Designing a minibinder against DNA polymerase III subunit chi

The target was DNA polymerase III subunit chi from an unclassified Oleiphilus.

Target sequence: MHKQTDIYISKGNAFSDLASIACRIAEKAIAANQTILFVCESDIDAKSLDELLWSYRESSFLPHQQSVSPSPSYPIAIASSQGANDPSFKATDTNICVYLGPTKLAEEPQMKRRMFIVRNDQKQLESARALFKQLKSNGEDINTHDLRR

Starting binder sequence: QPFKMPFKDFVEFMQRYYKKVKGEDMSSDEAKAILQSMAKEVKGDDEEEASEDEELSLAEQQAIFRLFKRAIKRQ

Predicted starting complex, target first:
Amino acid sequence: MHKQTDIYISKGNAFSDLASIACRIAEKAIAANQTILFVCESDIDAKSLDELLWSYRESSFLPHQQSVSPSPSYPIAIASSQGANDPSFKATDTNICVYLGPTKLAEEPQMKRRMFIVRNDQKQLESARALFKQLKSNGEDINTHDLRR
Amino acid sequence: QPFKMPFKDFVEFMQRYYKKVKGEDMSSDEAKAILQSMAKEVKGDDEEEASEDEELSLAEQQAIFRLFKRAIKRQ
Repeated sequence: MHKQTDIYISKGNAFSDLASIACRIAEKAIAANQTILFVCESDIDAKSLDELLWSYRESSFLPHQQSVSPSPSYPIAIASSQGANDPSFKATDTNICVYLGPTKLAEEPQMKRRMFIVRNDQKQLESARALFKQLKSNGEDINTHDLRR
Repeated sequence: QPFKMPFKDFVEFMQRYYKKVKGEDMSSDEAKAILQSMAKEVKGDDEEEASEDEELSLAEQQAIFRLFKRAIKRQ
């Protein structure tokens, strides 16, 4: 199945801005009965997202765990790309994969929809441009969304 | 298909939340009793006590977890 790719440029330059967007995406995914895997750039970022998902909103119910794969009981999985040589990432099957950052894993999980959420930071934006060029050169269908505007 | 969190996993998820907020472990027996009490409240007073294996809908799990969060914060 051909995967859909979206690249979002966050208005803010902090991880907390990306994490807030991620929580909103996770909430929509639960409502739509979709599994979702978040891939963070670091273990510190993964822990921060995990913490925010617990307290995002009083009415929220966002079953999540730190894992390389979603499950029926835990449709929201959070992983870190710092350990990205783990071959179980490739074996993972998810509906949605969301990278919190502009760096794609060398070995990606199976997915129907791929999102990248990039901070409004010069180095992040340079990496996002390189990512866009790489994916376009592979003939991939990419949509970009500039949330700064 | 709606998500289906088995009773055992929902109990564990509630325990993880309790540990996060209170910093203390909640026993499985205590968590099960609270879940069953809140499930009865959400489904109605007319029902007999549900078995541990009874399926909860996503909406019921959402309502139960909201009640649980509120109860813990009042402690």

Every structure and outcome here was computed, and none was measured.

1. The first round made P2S, F10S and L58V in the starting design, which began as the reference, meaning the best design so far. For this variant, binding probably deteriorated. In the binder, Phe10 and Leu58 had rested against target Phe61, Leu58 also met target Ile30, and Pro2 only grazed target Asn33. The variant could not be placed reliably, so its contacts were unknown, but shrinking two hydrophobic side chains plausibly left Phe61 less well covered.

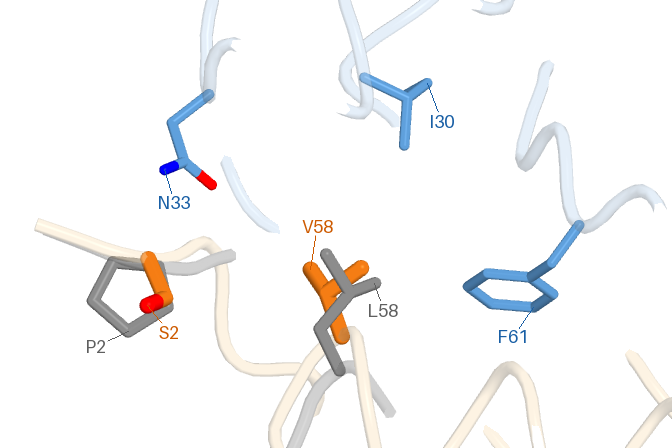
L58V and P2S are shown near target Ile30, Asn33 and Phe61, with old side chains gray, new ones orange and target residues blue. Dashes in these pictures mark polar contacts in a single prediction; a bond that most other predictions lack is treated as absent in the text.

2. As a variant of the reference, F13M was a weaker predicted binder. Phe13, in the binder's first helix, had lain among target Trp54, Phe61, Pro63 and Tyr74. Methionine kept the aromatic neighbors but lost Pro63, and binder Leu58 came away from target Phe61. Gains elsewhere, including a hydrogen bond from binder Glu12 to target Tyr74, did not compensate. A flat ring seemed to fill this site better than a flexible chain.

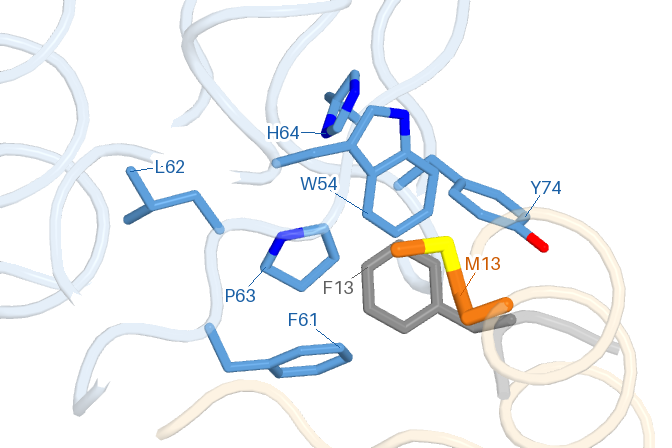
F13M is shown among target Trp54, Phe61, Pro63 and Tyr74.

3. Next came P2Y, P6S and F13I, and predicted binding worsened. The binder's Pro2 and Pro6 had only brushed target Asn33 and Ser73, respectively, and no dependable arrangement emerged for the variant. Removing the Phe13 ring was a likely cause given round 2, although the proline replacements could have contributed.

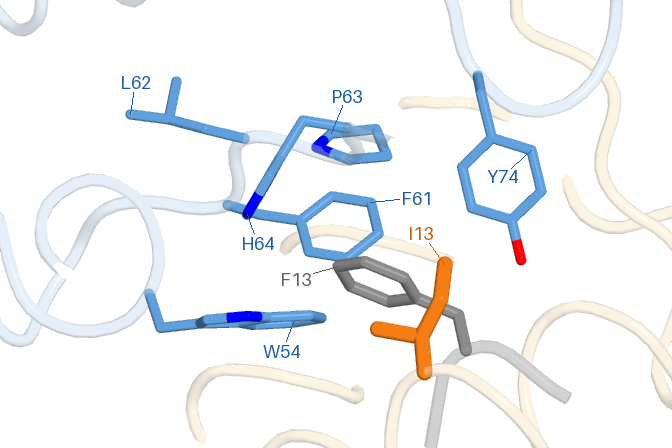
F13I appears with target Trp54, Phe61, Pro63 and Tyr74.

4. For the variant with P6I, D9E and Y17I, binding probably deteriorated sharply. Binder Asp9 had hydrogen-bonded to target Ser73, with Pro6 close by, while binder Tyr17 had leaned on target Trp54. The new complex was too uncertain to interpret. Losing either an aromatic partner for Trp54 or the proline's restraint on the loop could have mattered.

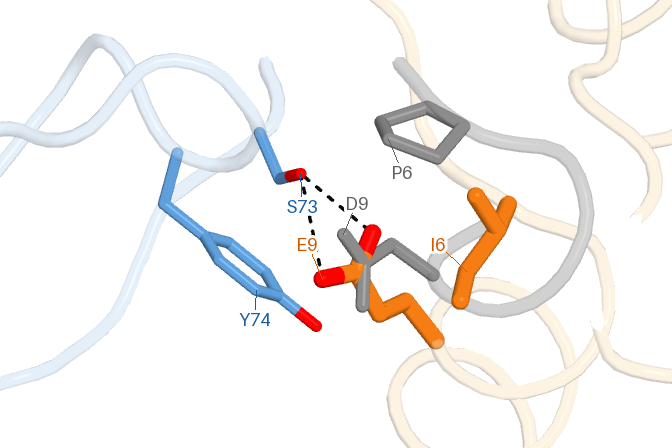
D9E and P6I are drawn beside target Ser73 and Tyr74.

5. With M5L and Q61Y, the design was expected to be a weaker binder than the reference. Binder Met5 had reached target Pro63, Ser73 and Tyr74, whereas leucine touched Phe61 and Ser73. Binder position 61 met target Phe61 as either glutamine or tyrosine. The lost reach of methionine offered an explanation, but neither replacement was tested alone.

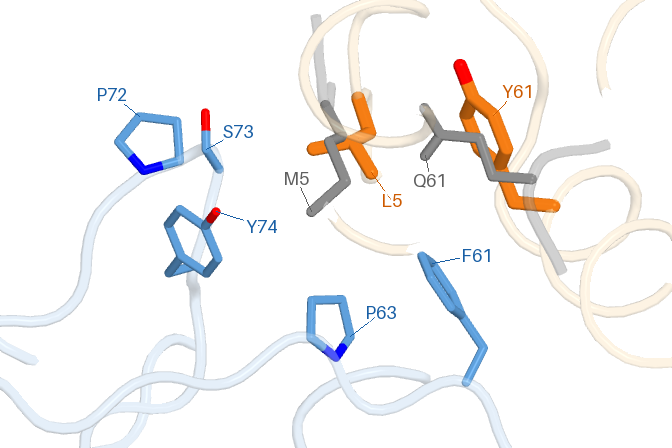
M5L and Q61Y are shown with target Phe61, Pro63, Ser73 and Tyr74.

6. This round combined F3Y, D9H and R70L, and computed binding worsened. Binder Phe3 had sat against target Pro75 and hydrogen-bonded through its backbone to Asn33. Binder Asp9 had bonded to target Ser73, and binder Arg70 had formed a salt bridge with target Glu58. Leucine could not keep that charge pairing, but without a trustworthy structure the cause remained open.

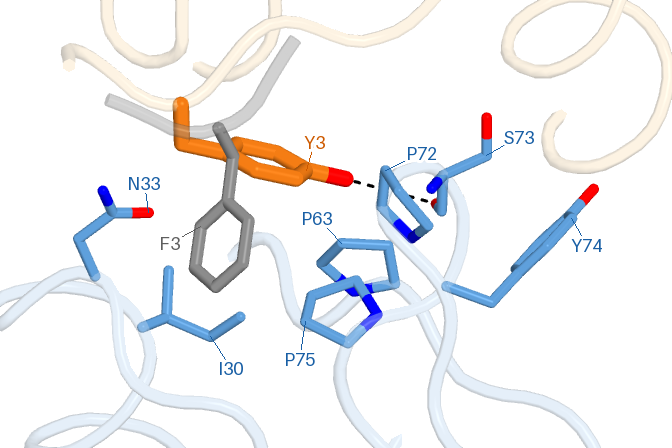
F3Y is drawn near target Ile30, Asn33, Pro72 and Pro75.

7. For the D9L and R16K variant, binding probably improved, and it became the reference. Binder Leu9 gave up aspartate's hydrogen bond to target Ser73 and only skimmed Ser73 and Tyr74. Binder Lys16 stayed against target Trp54 but lost arginine's bond to the His64 backbone. Those local losses did not explain the gain. Elsewhere, however, binder Lys4 formed backbone-to-backbone hydrogen bonds with target Pro72 and Ser73, and binder Phe3 reached target Thr35, suggesting a better-seated N-terminal loop.

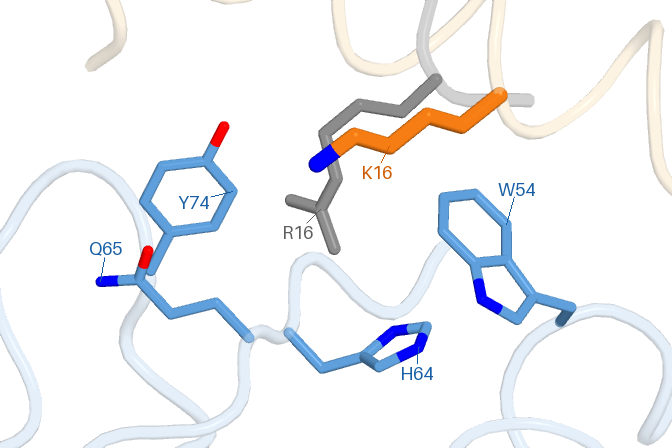
R16K is shown beside target Trp54, His64, Gln65 and Tyr74.

8. As a variant of the new reference, F65D was a much weaker predicted binder. Phe65, in the binder's third helix, had pressed against target Phe61. The variant had no reliable placement, but the chemistry suggested a reason: aspartate removed an aromatic surface and put a charge, which is costly to bury, beside a hydrophobic ring.

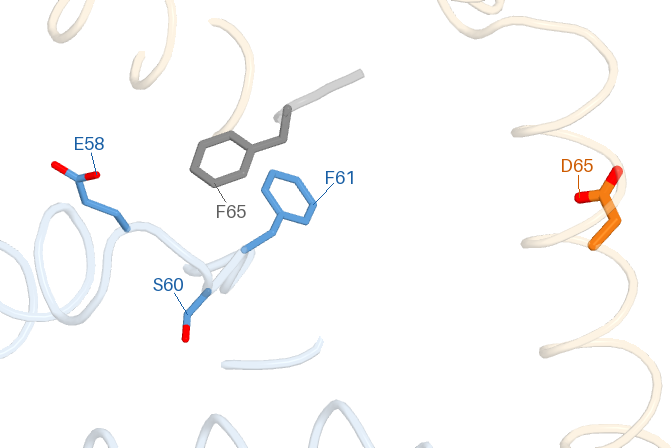
F65D is laid onto the earlier design's pose, with target Glu58, Ser60 and Phe61.

9. The next replacements were F3H, L58W and Q62V, and modelled binding worsened. Binder His3 kept most of phenylalanine's neighbors and hydrogen-bonded to target Asn33 and Gln34, but lost Thr35. Binder Trp58 extended from target Phe61 to Ile30 and Pro63, while binder Val62 stayed on Phe61. These contacts did not account for the decline, a reminder that extra contacts need not mean a better design.

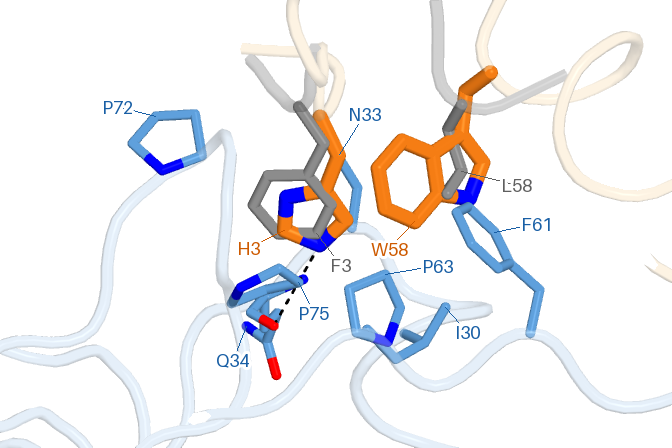
F3H and L58W appear with target Ile30, Asn33, Gln34, Phe61 and Pro63.

10. For the F3T and F65N variant, binding probably deteriorated greatly. Binder Phe3 had spanned target Ile30, Asn33, Gln34, Thr35 and Pro75. Threonine retained only Pro75, and binder Lys4 lost its bonds to target Pro72 and Ser73. Binder Asn65 still touched target Phe61 and added hydrogen bonds to the Glu58 and Ser60 backbones, apparently poor compensation for the two missing rings.

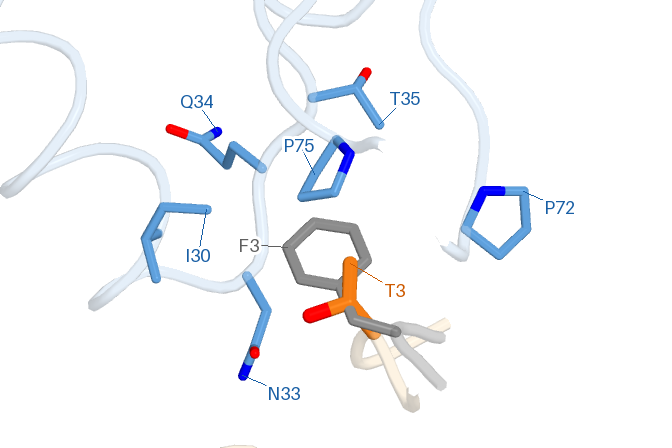
F3T is shown among target Ile30, Asn33, Gln34, Thr35 and Pro75.

11. With L9N and F65Y, the design was predicted to be a far weaker binder. Binder Asn9, like leucine, hardly met target Ser73 and Tyr74. Binder Tyr65 kept target Phe61 and bonded to the Ser60 backbone, while binder Phe13 lost target Tyr74. Such modest changes did not readily explain so large a drop, though stripping water from either new polar group may have been costly.

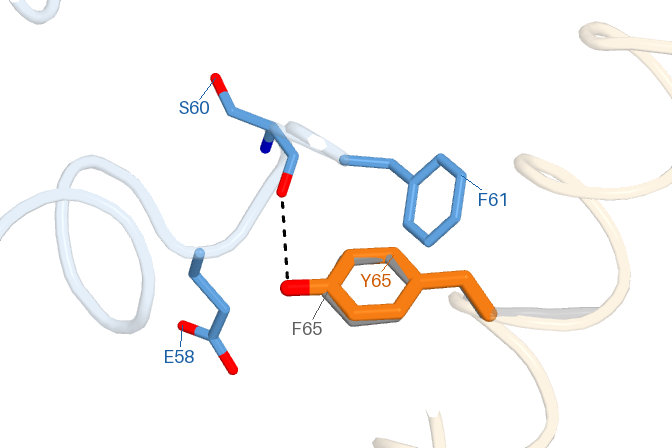
F65Y is drawn beside target Glu58, Ser60 and Phe61.

12. P6F was tried alone, and predicted binding worsened severely. Binder Pro6 had made only glancing contact with target Ser73, yet the variant could not be positioned with any confidence. Proline restricts the backbone and may have held the loop in shape, an inference consistent with the serine and isoleucine variants in rounds 3 and 4.

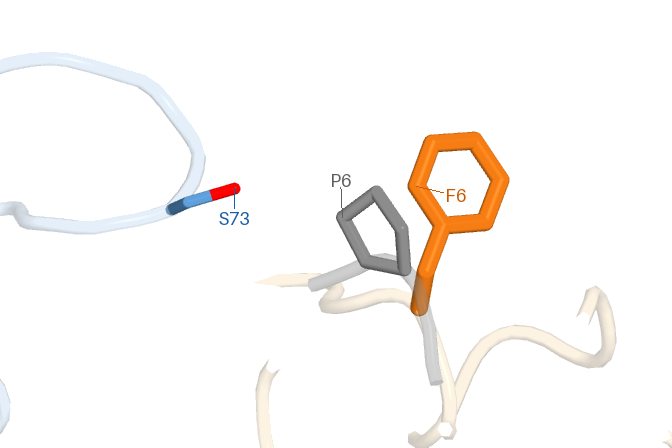
P6F is shown next to target Ser73.

13. For the R66Q variant, binding probably improved, and the replacement was carried forward. Binder Arg66 had no persistent target contact, whereas glutamine hydrogen-bonded to the backbone of target Glu58. Binder Gln62 also gained a bond to the target Ser59 backbone, and binder Phe3 and Leu58 reached target Pro72 and Pro63, respectively. The shorter, neutral amide seemed to suit this target loop, even though binder Lys73 lost its salt bridge to Glu58.

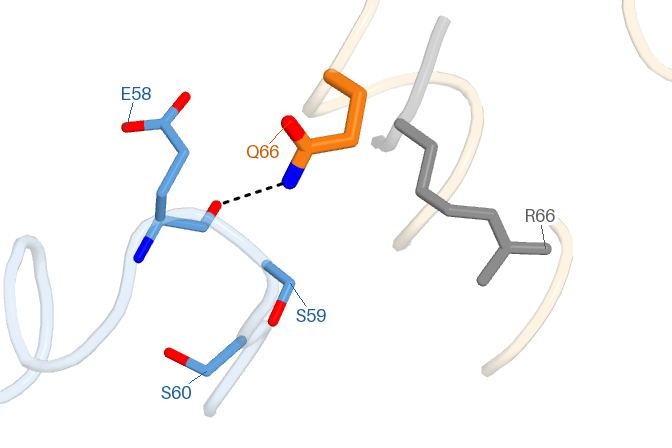
R66Q appears alongside target Glu58, Ser59 and Ser60.

14. As a variant of that reference, K73R was predicted to be about equally effective as a binder, and it was not kept. Binder Lys73 had lacked a lasting partner, while arginine formed a salt bridge with target Glu58. Water competes well for charged groups, which may explain why the pairing brought no clear benefit.

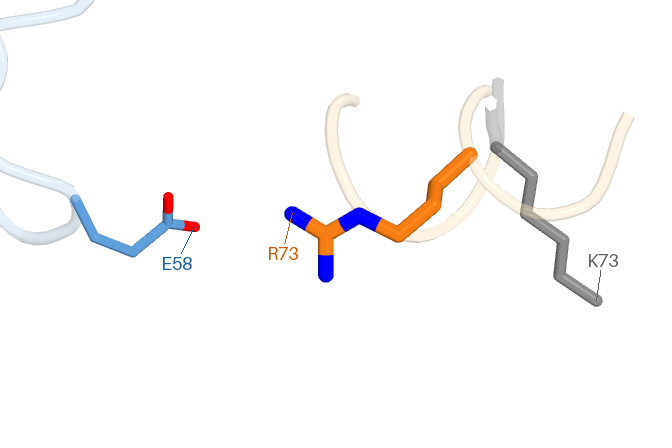
K73R is drawn with target Glu58.

15. This round paired M5E with Q62L, and computed binding fell steeply. Binder Met5 had lain against target Ser73 and Tyr74, while binder Gln62 had touched target Phe61 and bonded to the Ser59 backbone. No credible complex emerged. Glutamate put a charge in place of a hydrophobic side chain, and leucine's side chain could not hydrogen-bond, so either might have been responsible.

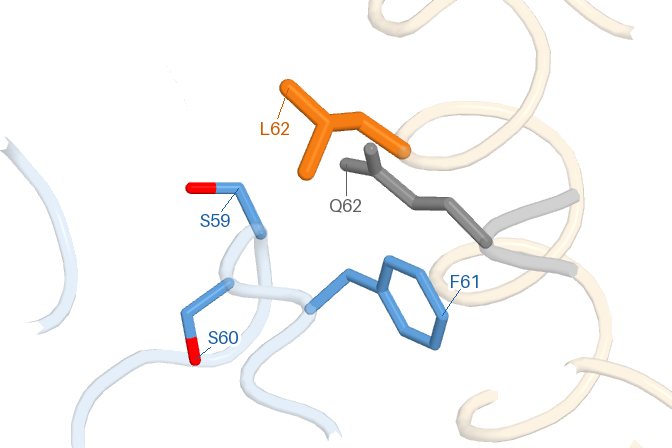
Q62L is shown near target Ser59, Ser60 and Phe61.

16. For the variant with F13Y, K16R and Q62K, binding probably improved, and it became the reference. Binder Tyr13 preserved all of phenylalanine's contacts and added hydrogen bonds to target His64 and to the Leu62 and His64 backbones. The restored binder Arg16 stayed on target Trp54, regained the His64 backbone and formed a salt bridge with Asp50. Binder Lys62 kept glutamine's contacts, and binder Phe65 reached target Trp54. Adding polar bonds without sacrificing packing plausibly helped, though no single replacement could take the credit.

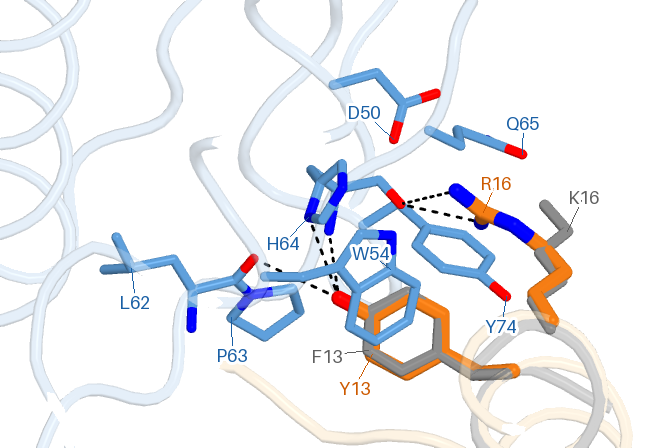
F13Y and K16R are shown with target Asp50, Trp54, Leu62, His64 and Tyr74.

17. With M5F, R16Y and Q66R, the design was expected to be a much weaker binder than the reference. Binder Phe5 gained target Phe61, Pro63 and Pro75 but left Tyr74, and neighboring binder Lys4 lost its backbone bonds to the target. Binder Tyr16 kept only target Trp54, and binder Arg66 touched target Ser59 instead of bonding to Glu58. Added bulk apparently could not make up for the lost polar interactions.

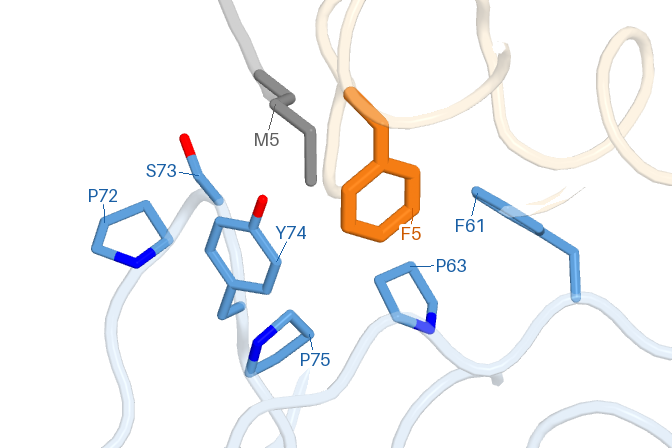
M5F appears among target Phe61, Pro63, Ser73, Tyr74 and Pro75.

18. Then came F10R, K20R and Q61F, and modelled binding worsened greatly. Binder Phe10 had touched target Phe61, but arginine found no stable target partner. Binder Arg20 stayed against target Glu51 and Trp54 and added a salt bridge to Glu51, while the new ring at binder position 61 still met target Phe61. The binder's N-terminal loop also lost contacts with target Ile30, Asn33 and Ser73. As in round 1, removing Phe10 was a plausible but unisolated cause.

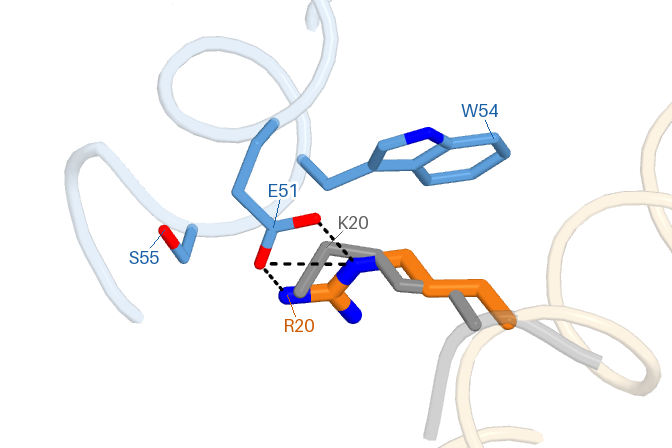
K20R is drawn beside target Glu51, Trp54 and Ser55.

19. For the variant with Q1S, P2K and L58F, binding probably stayed about the same, and the reference was retained. Binder Ser1 and Lys2 both hydrogen-bonded to target Asn33, as the Gln1 backbone had done. Binder Phe58 added target Ile30 to leucine's contacts with Phe61 and Pro63. Meanwhile binder Lys62 and Gln66 lost their bonds to the target backbone, so gains and losses may have cancelled.

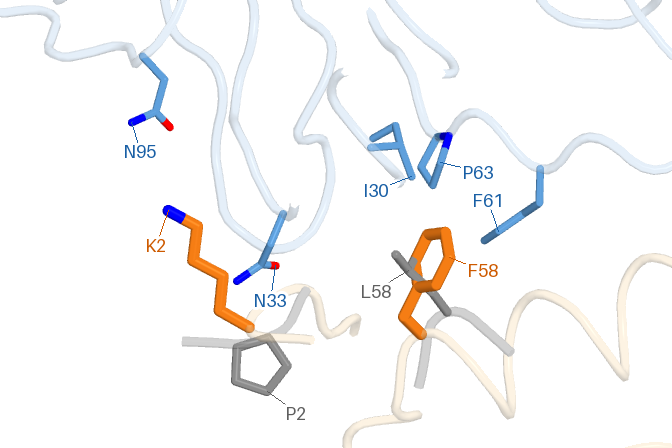
L58F and P2K are shown with target Ile30, Asn33, Phe61 and Pro63.

The best design overall came from round 16. It carried D9L, F13Y, Q62K and R66Q, with position 16 back at its original arginine. Its predicted binding was far better than that of the starting design, and its interface was modelled with confidence.

Final binder sequence: QPFKMPFKLFVEYMQRYYKKVKGEDMSSDEAKAILQSMAKEVKGDDEEEASEDEELSLAEQKAIFQLFKRAIKRQ

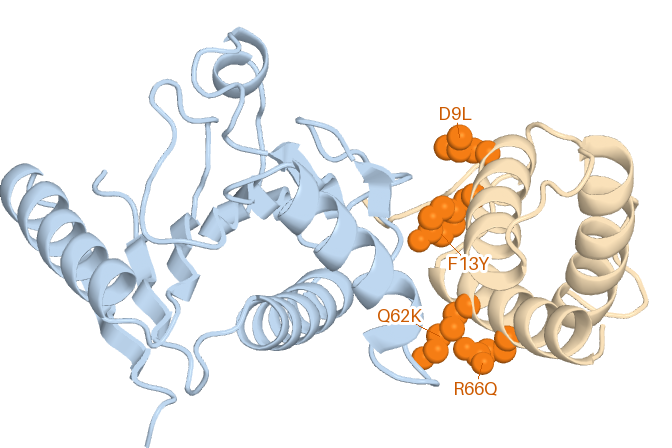
The whole final complex is shown with the target pale blue, the binder pale orange and the side chains that differ from the start as orange spheres.

The predictions favored a binder that covered target Phe61 and Trp54 with aromatic and hydrophobic side chains: Phe10, Tyr13, Tyr17, Leu58 and Phe65. Single replacements supported a ring over methionine at binder position 13 and over aspartate at 65. Tyrosine belonged to an improved design at 13 but a much poorer one at 65, so a hydroxyl was no general remedy. Position 58 appeared to tolerate phenylalanine.

Around that core, the predictions favored hydrogen bonds to the target's backbone, from binder Tyr13 and Arg16 near target His64, and from binder Gln66, Lys69 and a lysine or glutamine at 62 near target Glu58 and Ser59. They also favored keeping Phe3, Met5 and Pro6 in the binder's N-terminal loop, with the Lys4 backbone paired to target Pro72 and Ser73. They went against designs that put small or charged side chains in place of the rings around target Phe61, or that replaced those loop residues, and an added salt bridge to target Glu58 alone offered no clear advantage.